Designing a minibinder against an SCP2 domain-containing protein

The target is an SCP2 domain-containing protein from a Thermoleophilia bacterium.

Target sequence: MSVTFASQEWADSLAVQLRGDAQVRTESVTWIFGPIVVAIDADPEHGLEATAIRIDVFEGDVQGVELIPADSADRLPFVVGGSLARWKSVFAGQLAIGDGILQSRLRVRGDLPTLTRHRALLDAVARVGASIETTWQDELVDAATAG

Starting binder: QPSKGYKPKFSEEEHDRIYDKHYDELIKAFLEYVEKYGSPLADGSVNEYIDKLMKELAEKDKKQ

Folding the sequences together gives this model.
């Protein structure tokens, strides 16, 4: 069953998949630095408001994944931001998050040495997110719904 | 948060074109920035730094 990207249902699916993944567990054992946030830029052409997905992980445990307002990410310690198109590339397996950060295709806030040391965790999150059957907002543009 | 800080100066297509041409220099610049300044307040300043370099490289390309 397909779920819309950046919906609460998508976040719930990510939580299930992250918890079930051995690589995520292994690569997050040393992660003690607080939530990791996937920030998604507004895309008015495709009906997407700016939003964010908060991933709570601590010492190998994925404690939760929640869709949060974009403004709530301002106080969080680690944020990776990008457009719908960039996140679509990430979750299509075409752009590793670590590469996106290094290539400035994804924007970053937080301690960069810590994020780069945990590149394998970030890339595992991307791989797991790619396993979610996803409906993308840019694929919903239709003359019947555009008005 | 991306909507409050850094605003990209290039379309994604132009960004990718510049990186295809100047990859090694841009990656080296990113890594040198992180090593020199760390990221205690990584509020998009590394991305602004890289955008400046991309602009310089793109202008250089137009003159060649």
């Amino acid at each position: 069953m397909s779920v819309t990207f950046a919906s609460q249902e998508w976040a719930d699916s990510l939580a299930v998949q992250l918890r079930g993944d051995a690589q995520v567990r292994t690569e997050s054992v040393t992660w003690i630095f607080g939530p990791i946030v996937v920030a998604i830029d507004a895309d008015p052409e495709h009906g997407l408001e700016a939003t964010a997905i908060r991933i709570d992980v601590f010492e190998g445990d994925v404690q939760g994944v929640e869709l949060i307002p974009a403004d709530s990410a301002d106080r969080l310690p680690f944020v990776v931001g990008g457009s719908l198109a960039r996140w679509k590339s990430v979750f299509a397996g075409q752009l590793a998050i670590g590469d996106g950060i290094l290539q400035s295709r994804l924007r970053v806030r937080g301690d960069l040495p810590t994020l780069t040391r945990h590149r394998a965790l970030l890339d595992a999150v991307a791989r797991v997110g790619a396993s979610i059957e996803t409906t993308w907002q840019d694929e919903l543009v239709d003359a019947a719904t555009a008005g | 948060q991306p909507s409050k800080g850094y605003k990209p100066k290039f379309s994604e297509e132009e960004h990718d074109r510049i990186y295809d041409k100047h990859y090694d220099e841009l990656i080296k610049a990113f890594l040198e920035y992180v090593e020199k300044y760390g990221s205690p307040l990584a509020d998009g300043s590394v991305n602004e730094y890289i955008d400046k370099l991309m602009k310089e490289l793109a202008e250089k390309d137009k003159k060649q």

Every structure and change in binding described here is computed, not measured.

Q: In the starting binder, loop residue Tyr6 rests on target Arg107. In the first helix, Tyr23 hydrogen-bonds to target Gln103, and Ile27 touches target Leu102 and Gln103. Should I expect Tyr6→Phe/Tyr23→Trp/Ile27→Trp to leave binding intact, or change it?

A: Change it, much for the worse: no reliable complex is predicted. Two bulky tryptophans may crowd the helix face, though no single replacement can be blamed. The starting design stays.

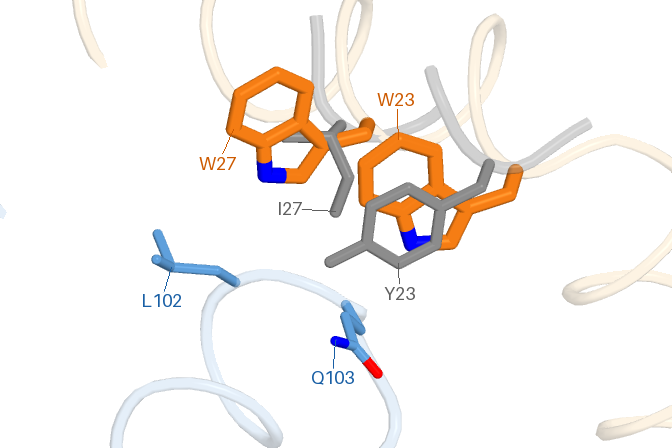
Ile27→Trp/Tyr23→Trp beside target Leu102 and Gln103, with old side chains gray, new ones orange and target residues blue. Only one of the repeated predictions is pictured each time, with dashes for its possible hydrogen bonds; a bond that most other predictions lack is treated as absent in the text.

Q: Binder Gly44, in the loop between the helices, only grazes target Val108. Does Gly44→Phe help or hurt?

A: It helps predicted binding greatly, making this the best design so far. The ring lies against target Val79, Arg107, Val108 and Arg109, and binder Asp43 gains a salt bridge to that last arginine. Arginine has a nonpolar stem beneath its charged tip, so phenylalanine probably covers greasy surface that glycine leaves bare.

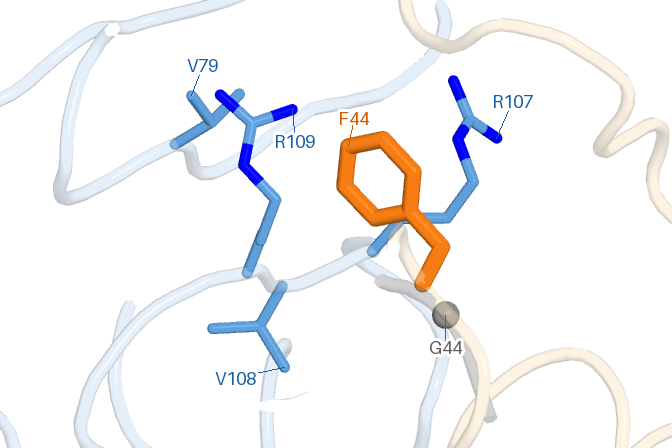
Gly44→Phe beside target Val79, Arg107, Val108 and Arg109.

Q: Asp16, in the binder's first helix, forms salt bridges with target Arg86 and Arg105. Does Asp16→Tyr improve predicted binding?

A: No, it is predicted to be far worse, with no dependable placement on the target. A large neutral ring presumably cannot stand in for a compact negative charge between two arginines. Asp16 stays.

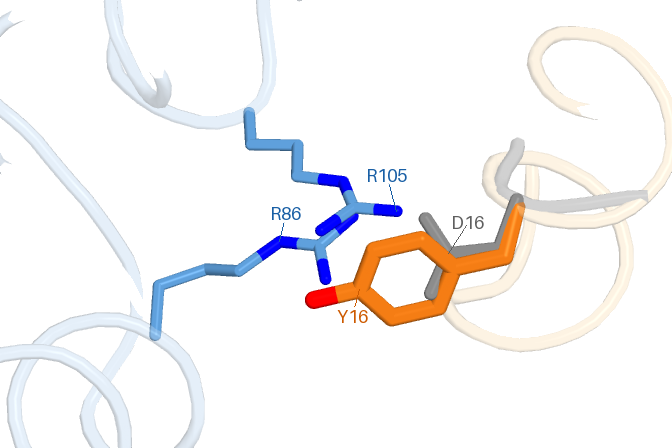
Asp16→Tyr, laid onto the earlier design's pose, beside target Arg86 and Arg105.

Q: Binder Glu12, in the first helix, contacts target Ser83 and Arg86. Phe44 covers its patch, and Asn47, in the second helix, contacts target Ser104, Arg107 and Val108. Should I expect Glu12→Asp/Phe44→Tyr/Asn47→His to leave binding intact, or change it?

A: Leave it about intact, by prediction, and the step is not kept. Asp12 adds a salt bridge to target Arg86 and His47 preserves the hydrogen bonds, but Tyr44 misses target Val79 and Asp43 loses target Arg109. Gains and losses may cancel.

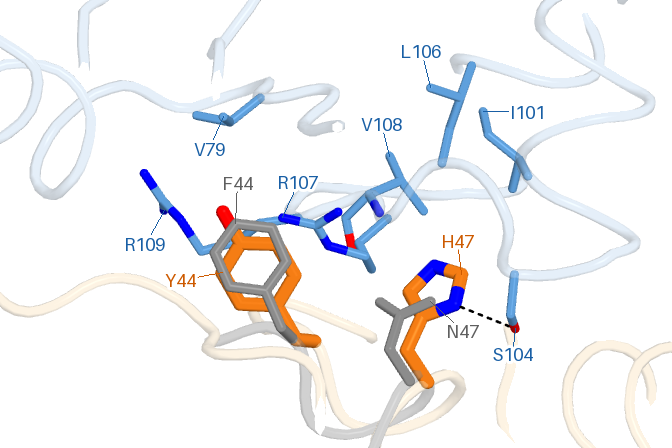
Asn47→His/Phe44→Tyr near target Val79, Ser104, Arg107, Val108 and Arg109.

Q: Binder loop residue Lys9 has no lasting target contact, Glu12 meets target Ser83 and Arg86, and loop residue Ser39 hydrogen-bonds to target Asp111. Does Lys9→Leu/Glu12→Asp/Ser39→Gly help or hurt?

A: It helps in the prediction, and all three are carried forward. Leu9 still lacks a steady partner, Asp12 adds a salt bridge to target Arg86, and Gly39 bonds to target Asp111 through its own backbone. Binder Asp20 also pairs with target Arg105. Better charge pairing or a more pliable loop could be responsible.

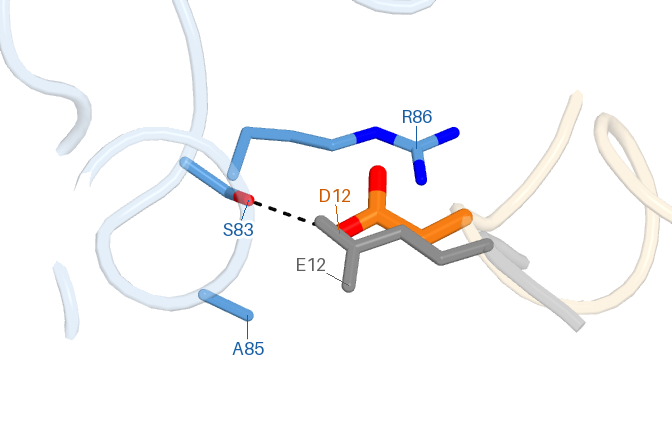
Glu12→Asp beside target Ser83, Ala85 and Arg86.

Q: Binder Asp12 now holds target Ser83 and Arg86, Gly39 bonds to target Asp111, and Phe44 covers the patch around target Val108. Does Asp12→Glu/Gly39→Ser/Phe44→Gly improve predicted binding?

A: No, predicted binding falls sharply, and the step is dropped. Glu12 makes the same contacts as aspartate and Ser39 still bonds to target Asp111, but Gly44 hardly reaches the patch. Since adding the ring alone brings such a large gain, its removal is the likeliest cause.

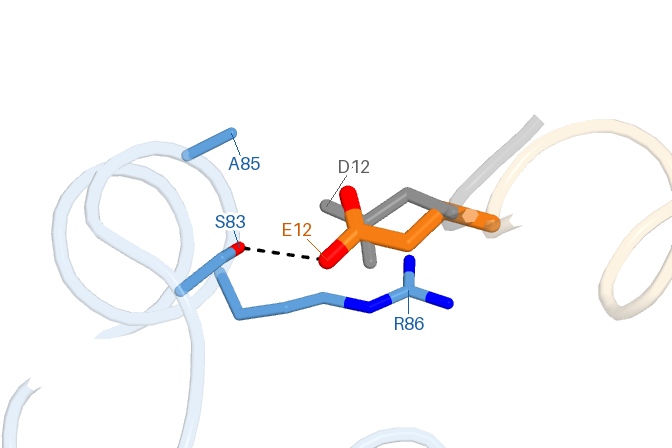
Asp12→Glu beside target Ser83, Ala85 and Arg86.

Q: In the binder's first helix, Asp20 pairs with target Arg105 and Ile27 touches target Leu102, while loop residue Pro40 skims target Gly110 and Asp111. Should I expect Asp20→Asn/Ile27→Glu/Pro40→Lys to leave binding intact, or change it?

A: Change it, for the better by prediction, and this becomes the best design so far. Asn20 hydrogen-bonds to target Arg105, while Glu27 and Lys40 touch what their predecessors did, which explains little. Elsewhere, binder Gly39 and Asn47 gain hydrogen bonds to the target backbone at Leu112 and Leu106 respectively, and binder Ile50 meets target Ser104. The loop and second helix may settle more snugly.

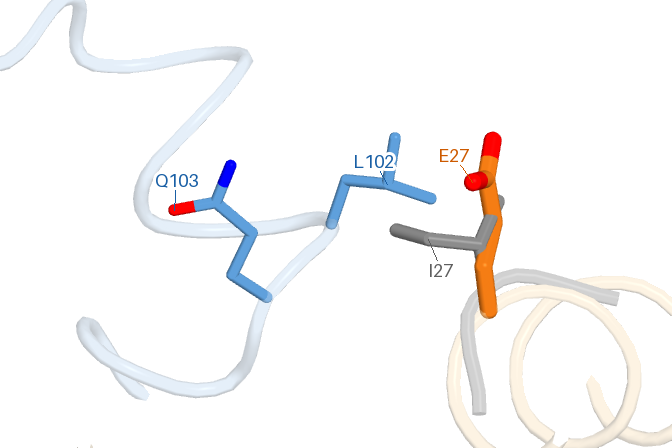
Ile27→Glu beside target Leu102 and Gln103.

Q: In the binder's first helix, His15 contacts target Gln103 and Ser104, and Phe30 nestles against target Ile101, Leu102 and Leu112. Loop residue Leu41 touches target Leu112 and shares a backbone hydrogen bond with target Gly110. Does His15→Asn/Phe30→Asn/Leu41→Tyr help or hurt?

A: It hurts badly: the prediction finds no trustworthy binding arrangement, and the step is discarded. Putting a small polar asparagine at position 30, against three hydrophobic side chains, is a plausible cause, though it is not tested alone.

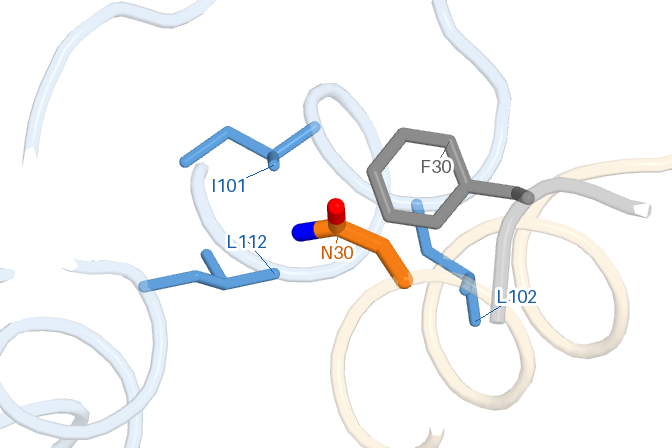
Phe30→Asn, laid onto the earlier design's pose, beside target Ile101, Leu102 and Leu112.

Q: Binder Glu27 and Leu31 both lean on target Leu102, while Val46, in the second helix, just brushes target Val108. Does Glu27→Arg/Leu31→Met/Val46→Phe improve predicted binding?

A: No, it is predicted to bind worse and is set aside. Phe46 reaches target Ser104, but Arg27 scarcely meets target Leu102, Met31 has no steady partner, and binder Phe30 loses target Ile101. The new contact apparently cannot make up for looser hydrophobic packing along the first helix.

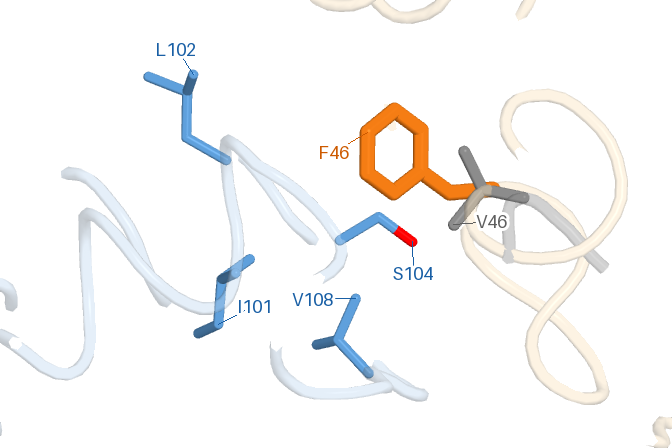
Val46→Phe near target Ile101, Leu102, Ser104 and Val108.

Q: Binder Leu41 holds target Gly110 by its backbone and lies against target Leu112. Should I expect Leu41→Lys to leave binding intact, or change it?

A: Change it, for the worse by prediction, so leucine stays. Lys41 makes no lasting contact, binder Phe30 and Gly39 lose their hold on target Leu112, and Phe44 slips off target Val79. A hydrophobic side chain here seems to seat the whole loop.

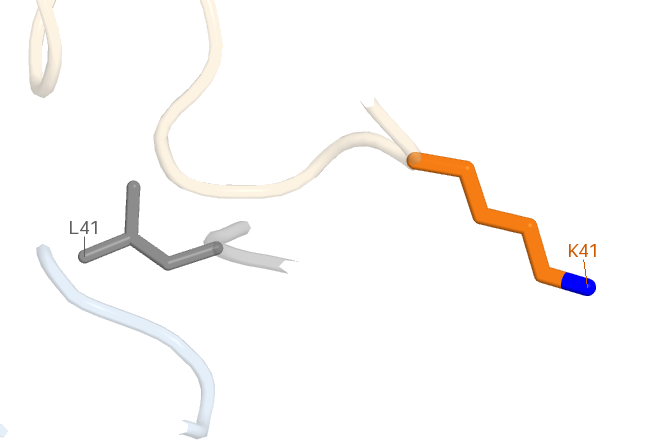
Leu41→Lys, with the old binder laid onto the new pose and no target residue near enough to draw.

Q: Binder Tyr6 rests on target Arg107, Tyr19 in the first helix on target Gln103, and Ile50 in the second on target Ser104. Does Tyr6→Glu/Tyr19→Arg/Ile50→Ala help or hurt?

A: It hurts greatly, with no convincing complex predicted, and none of it is kept. Three packing side chains change at once, and Arg19 brings positive charge toward an arginine-rich surface. Either effect could contribute.

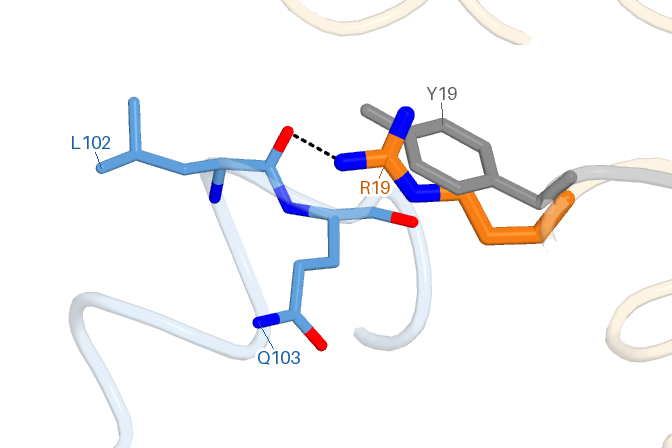
Tyr19→Arg beside target Leu102 and Gln103.

Q: Binder His15 and Gly39 hydrogen-bond to the target backbone at Gln103 and Leu112 respectively, and Phe44 spans target Val79 and Arg107 to Arg109. Does His15→Asn/Gly39→Asp/Phe44→Tyr improve predicted binding?

A: No, modelled binding is weaker, and the best design so far stands. Asn15 bonds to the backbone of target Ser104 instead, Tyr44 misses target Val79, and Asp39 only skims target Asp111 and Pro113. Binder Leu41 loses its contacts too. An acidic side chain near target Asp111 may push the loop away, although the other replacements may share the blame.

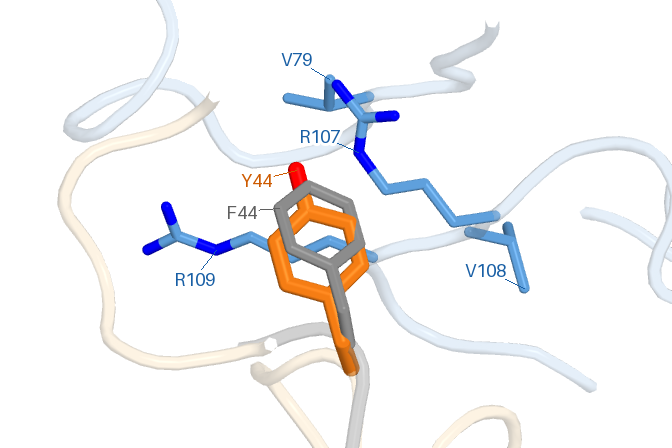
Phe44→Tyr beside target Val79, Arg107, Val108 and Arg109.

Q: Binder Asp16 bridges target Arg86 and Arg105, Phe30 meets target Ile101, Leu102 and Leu112, and Phe44 covers the patch around target Val108. Should I expect Asp16→Ala/Phe30→Leu/Phe44→Trp to leave binding intact, or change it?

A: Change it, much for the worse: the prediction cannot place the binder reliably, and the step is dropped. Losing the charge at position 16 would fit the result of Asp16→Tyr, but the smaller Leu30 and larger Trp44 may also matter.

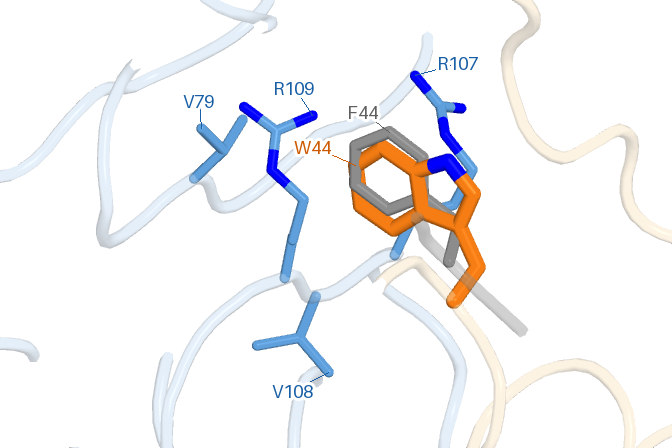
Phe44→Trp beside target Val79, Arg107, Val108 and Arg109.

Q: Leu41 links the binder's loop to target Gly110 and Leu112. Does Leu41→Asn help or hurt?

A: It hurts predicted binding and is not kept. Asn41 finds no steady partner, and binder Phe30, Gly39 and Phe44 lose the same contacts as with lysine. Because asparagine is neutral, the shared problem is probably lost hydrophobic character rather than added charge.

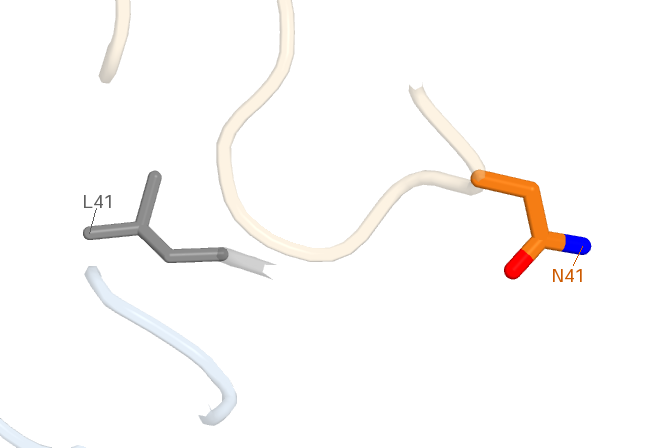
Leu41→Asn, with the old binder laid onto the new pose and no target residue near enough to draw.

Q: Binder Asp12 holds target Ser83 and Arg86, Phe44 lies on its valine and arginine patch, and Asn47 hydrogen-bonds to target Ser104 and the backbone of target Leu106 and Val108. Does Asp12→Ser/Phe44→Glu/Asn47→Ser improve predicted binding?

A: No, it is predicted to be far worse, with no credible bound structure, and is discarded. Glutamate might seem suited to the nearby arginines, but it probably cannot replace the ring's packing. The serines also remove a charge and shorten a hydrogen-bonding side chain, so the cause may be shared.

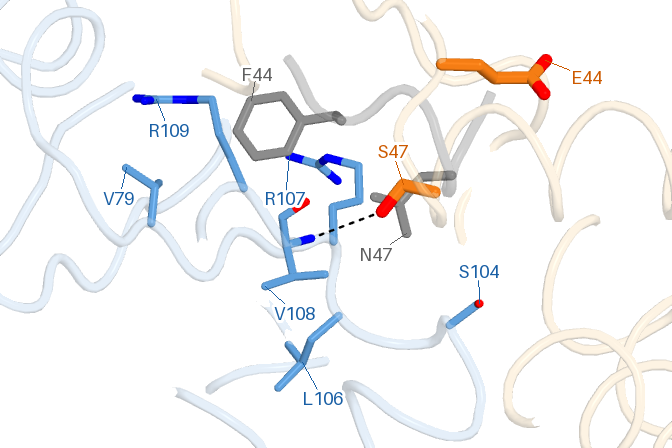
Asn47→Ser/Phe44→Glu near target Val79, Ser104 and Leu106 to Arg109.

Q: Binder Leu41 still contacts target Gly110 and Leu112. Should I expect Leu41→Phe to leave binding intact, or change it?

A: Leave it intact: predicted binding is about the same, and leucine remains. Phe41 keeps both the backbone bond to target Gly110 and the packing against target Leu112. Set beside lysine and asparagine, this suggests that being hydrophobic matters more here than exact shape.

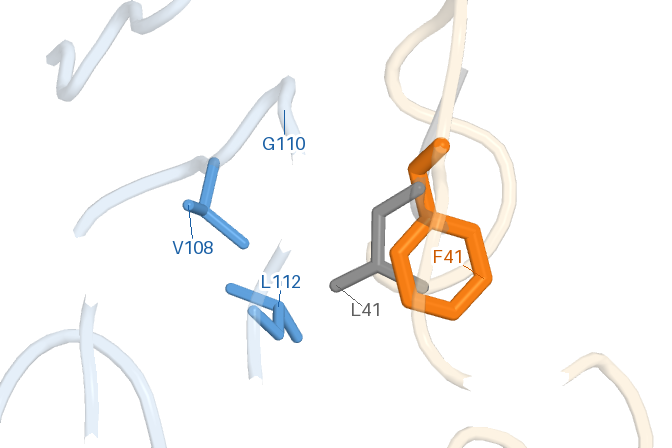
Leu41→Phe beside target Val108, Gly110 and Leu112.

Q: Binder Gly39 shares a backbone hydrogen bond with target Leu112. Does Gly39→Val improve predicted binding?

A: No, it is predicted to bind worse, so glycine stays. Val39 loses that bond and merely grazes target Asp111. Binder Leu41 loses its bond to target Gly110, and Phe30 leaves target Leu112. A branched side chain probably hinders the close approach or backbone shape that glycine allows.

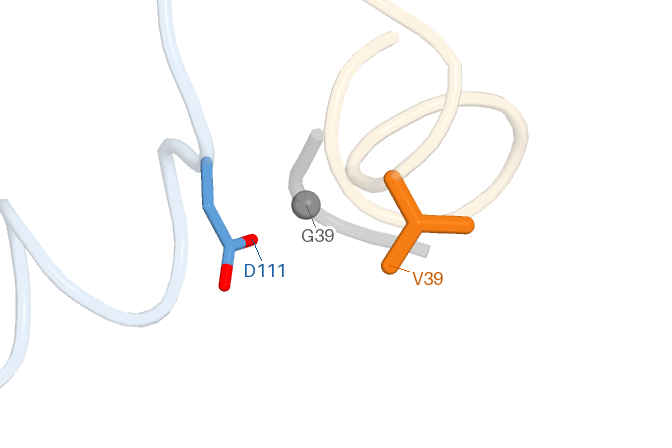
Gly39→Val beside target Asp111, with the old binder laid onto the new pose.

Q: Binder Asp12 engages target Ser83 and Arg86, Tyr19 leans on target Gln103, and Phe44 covers target Val79 and Arg107 to Arg109. Does Asp12→Pro/Tyr19→Trp/Phe44→Tyr help or hurt?

A: It hurts in the prediction and is not kept. Trp19 adds a hydrogen bond to the backbone of target Gln103, but Pro12 gives up both hydrogen bond and salt bridge, and Tyr44 again misses target Val79. Those losses likely outweigh the gain.

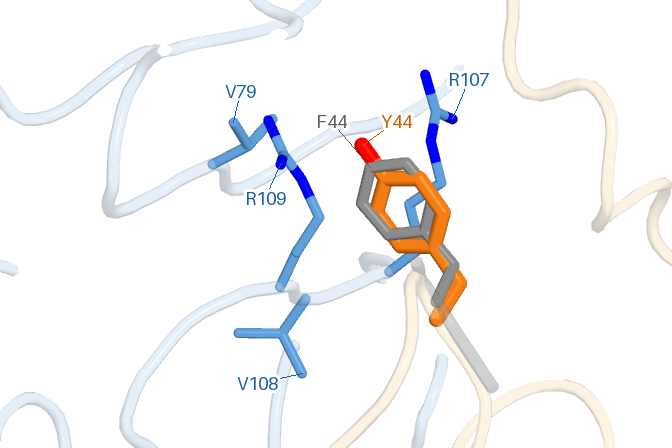
Phe44→Tyr beside target Val79, Arg107, Val108 and Arg109.

The best design overall carries Lys9→Leu/Glu12→Asp/Asp20→Asn/Ile27→Glu/Ser39→Gly/Pro40→Lys/Gly44→Phe. It is predicted to bind far better than the starting binder, with a confidently modelled interface.

Final sequence: QPSKGYKPLFSDEEHDRIYNKHYDELEKAFLEYVEKYGGKLADFSVNEYIDKLMKELAEKDKKQ

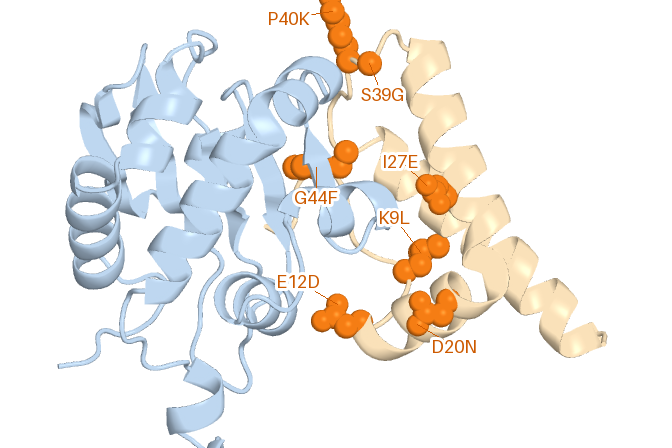
The whole final complex, with the target pale blue, the binder pale orange and side chains that differ from the start as orange spheres.

Against this target, the predictions favor a binder loop that fits closely and carries hydrophobic side chains. The clearest gain is phenylalanine at binder position 44, covering target Val79 and Arg107 to Arg109; tyrosine covers less of that patch, and glycine almost none. Position 41 does well with leucine or phenylalanine against target Leu112, and glycine at 39 suits backbone pairing with that same residue.

Along the binder's helices, the predictions favor aspartate at 16 between target Arg86 and Arg105. Evidence from combined replacements, which is less certain, also supports an acidic residue at 12, phenylalanine at 30 and leucine at 31 around target Leu102, and hydrogen-bonding side chains at 15 and 47 that reach the target backbone. The predictions argue against removing the charge at 16, placing polar side chains at 41 or a branched one at 39, stripping the ring from 44 and, more tentatively, putting tryptophans at both 23 and 27.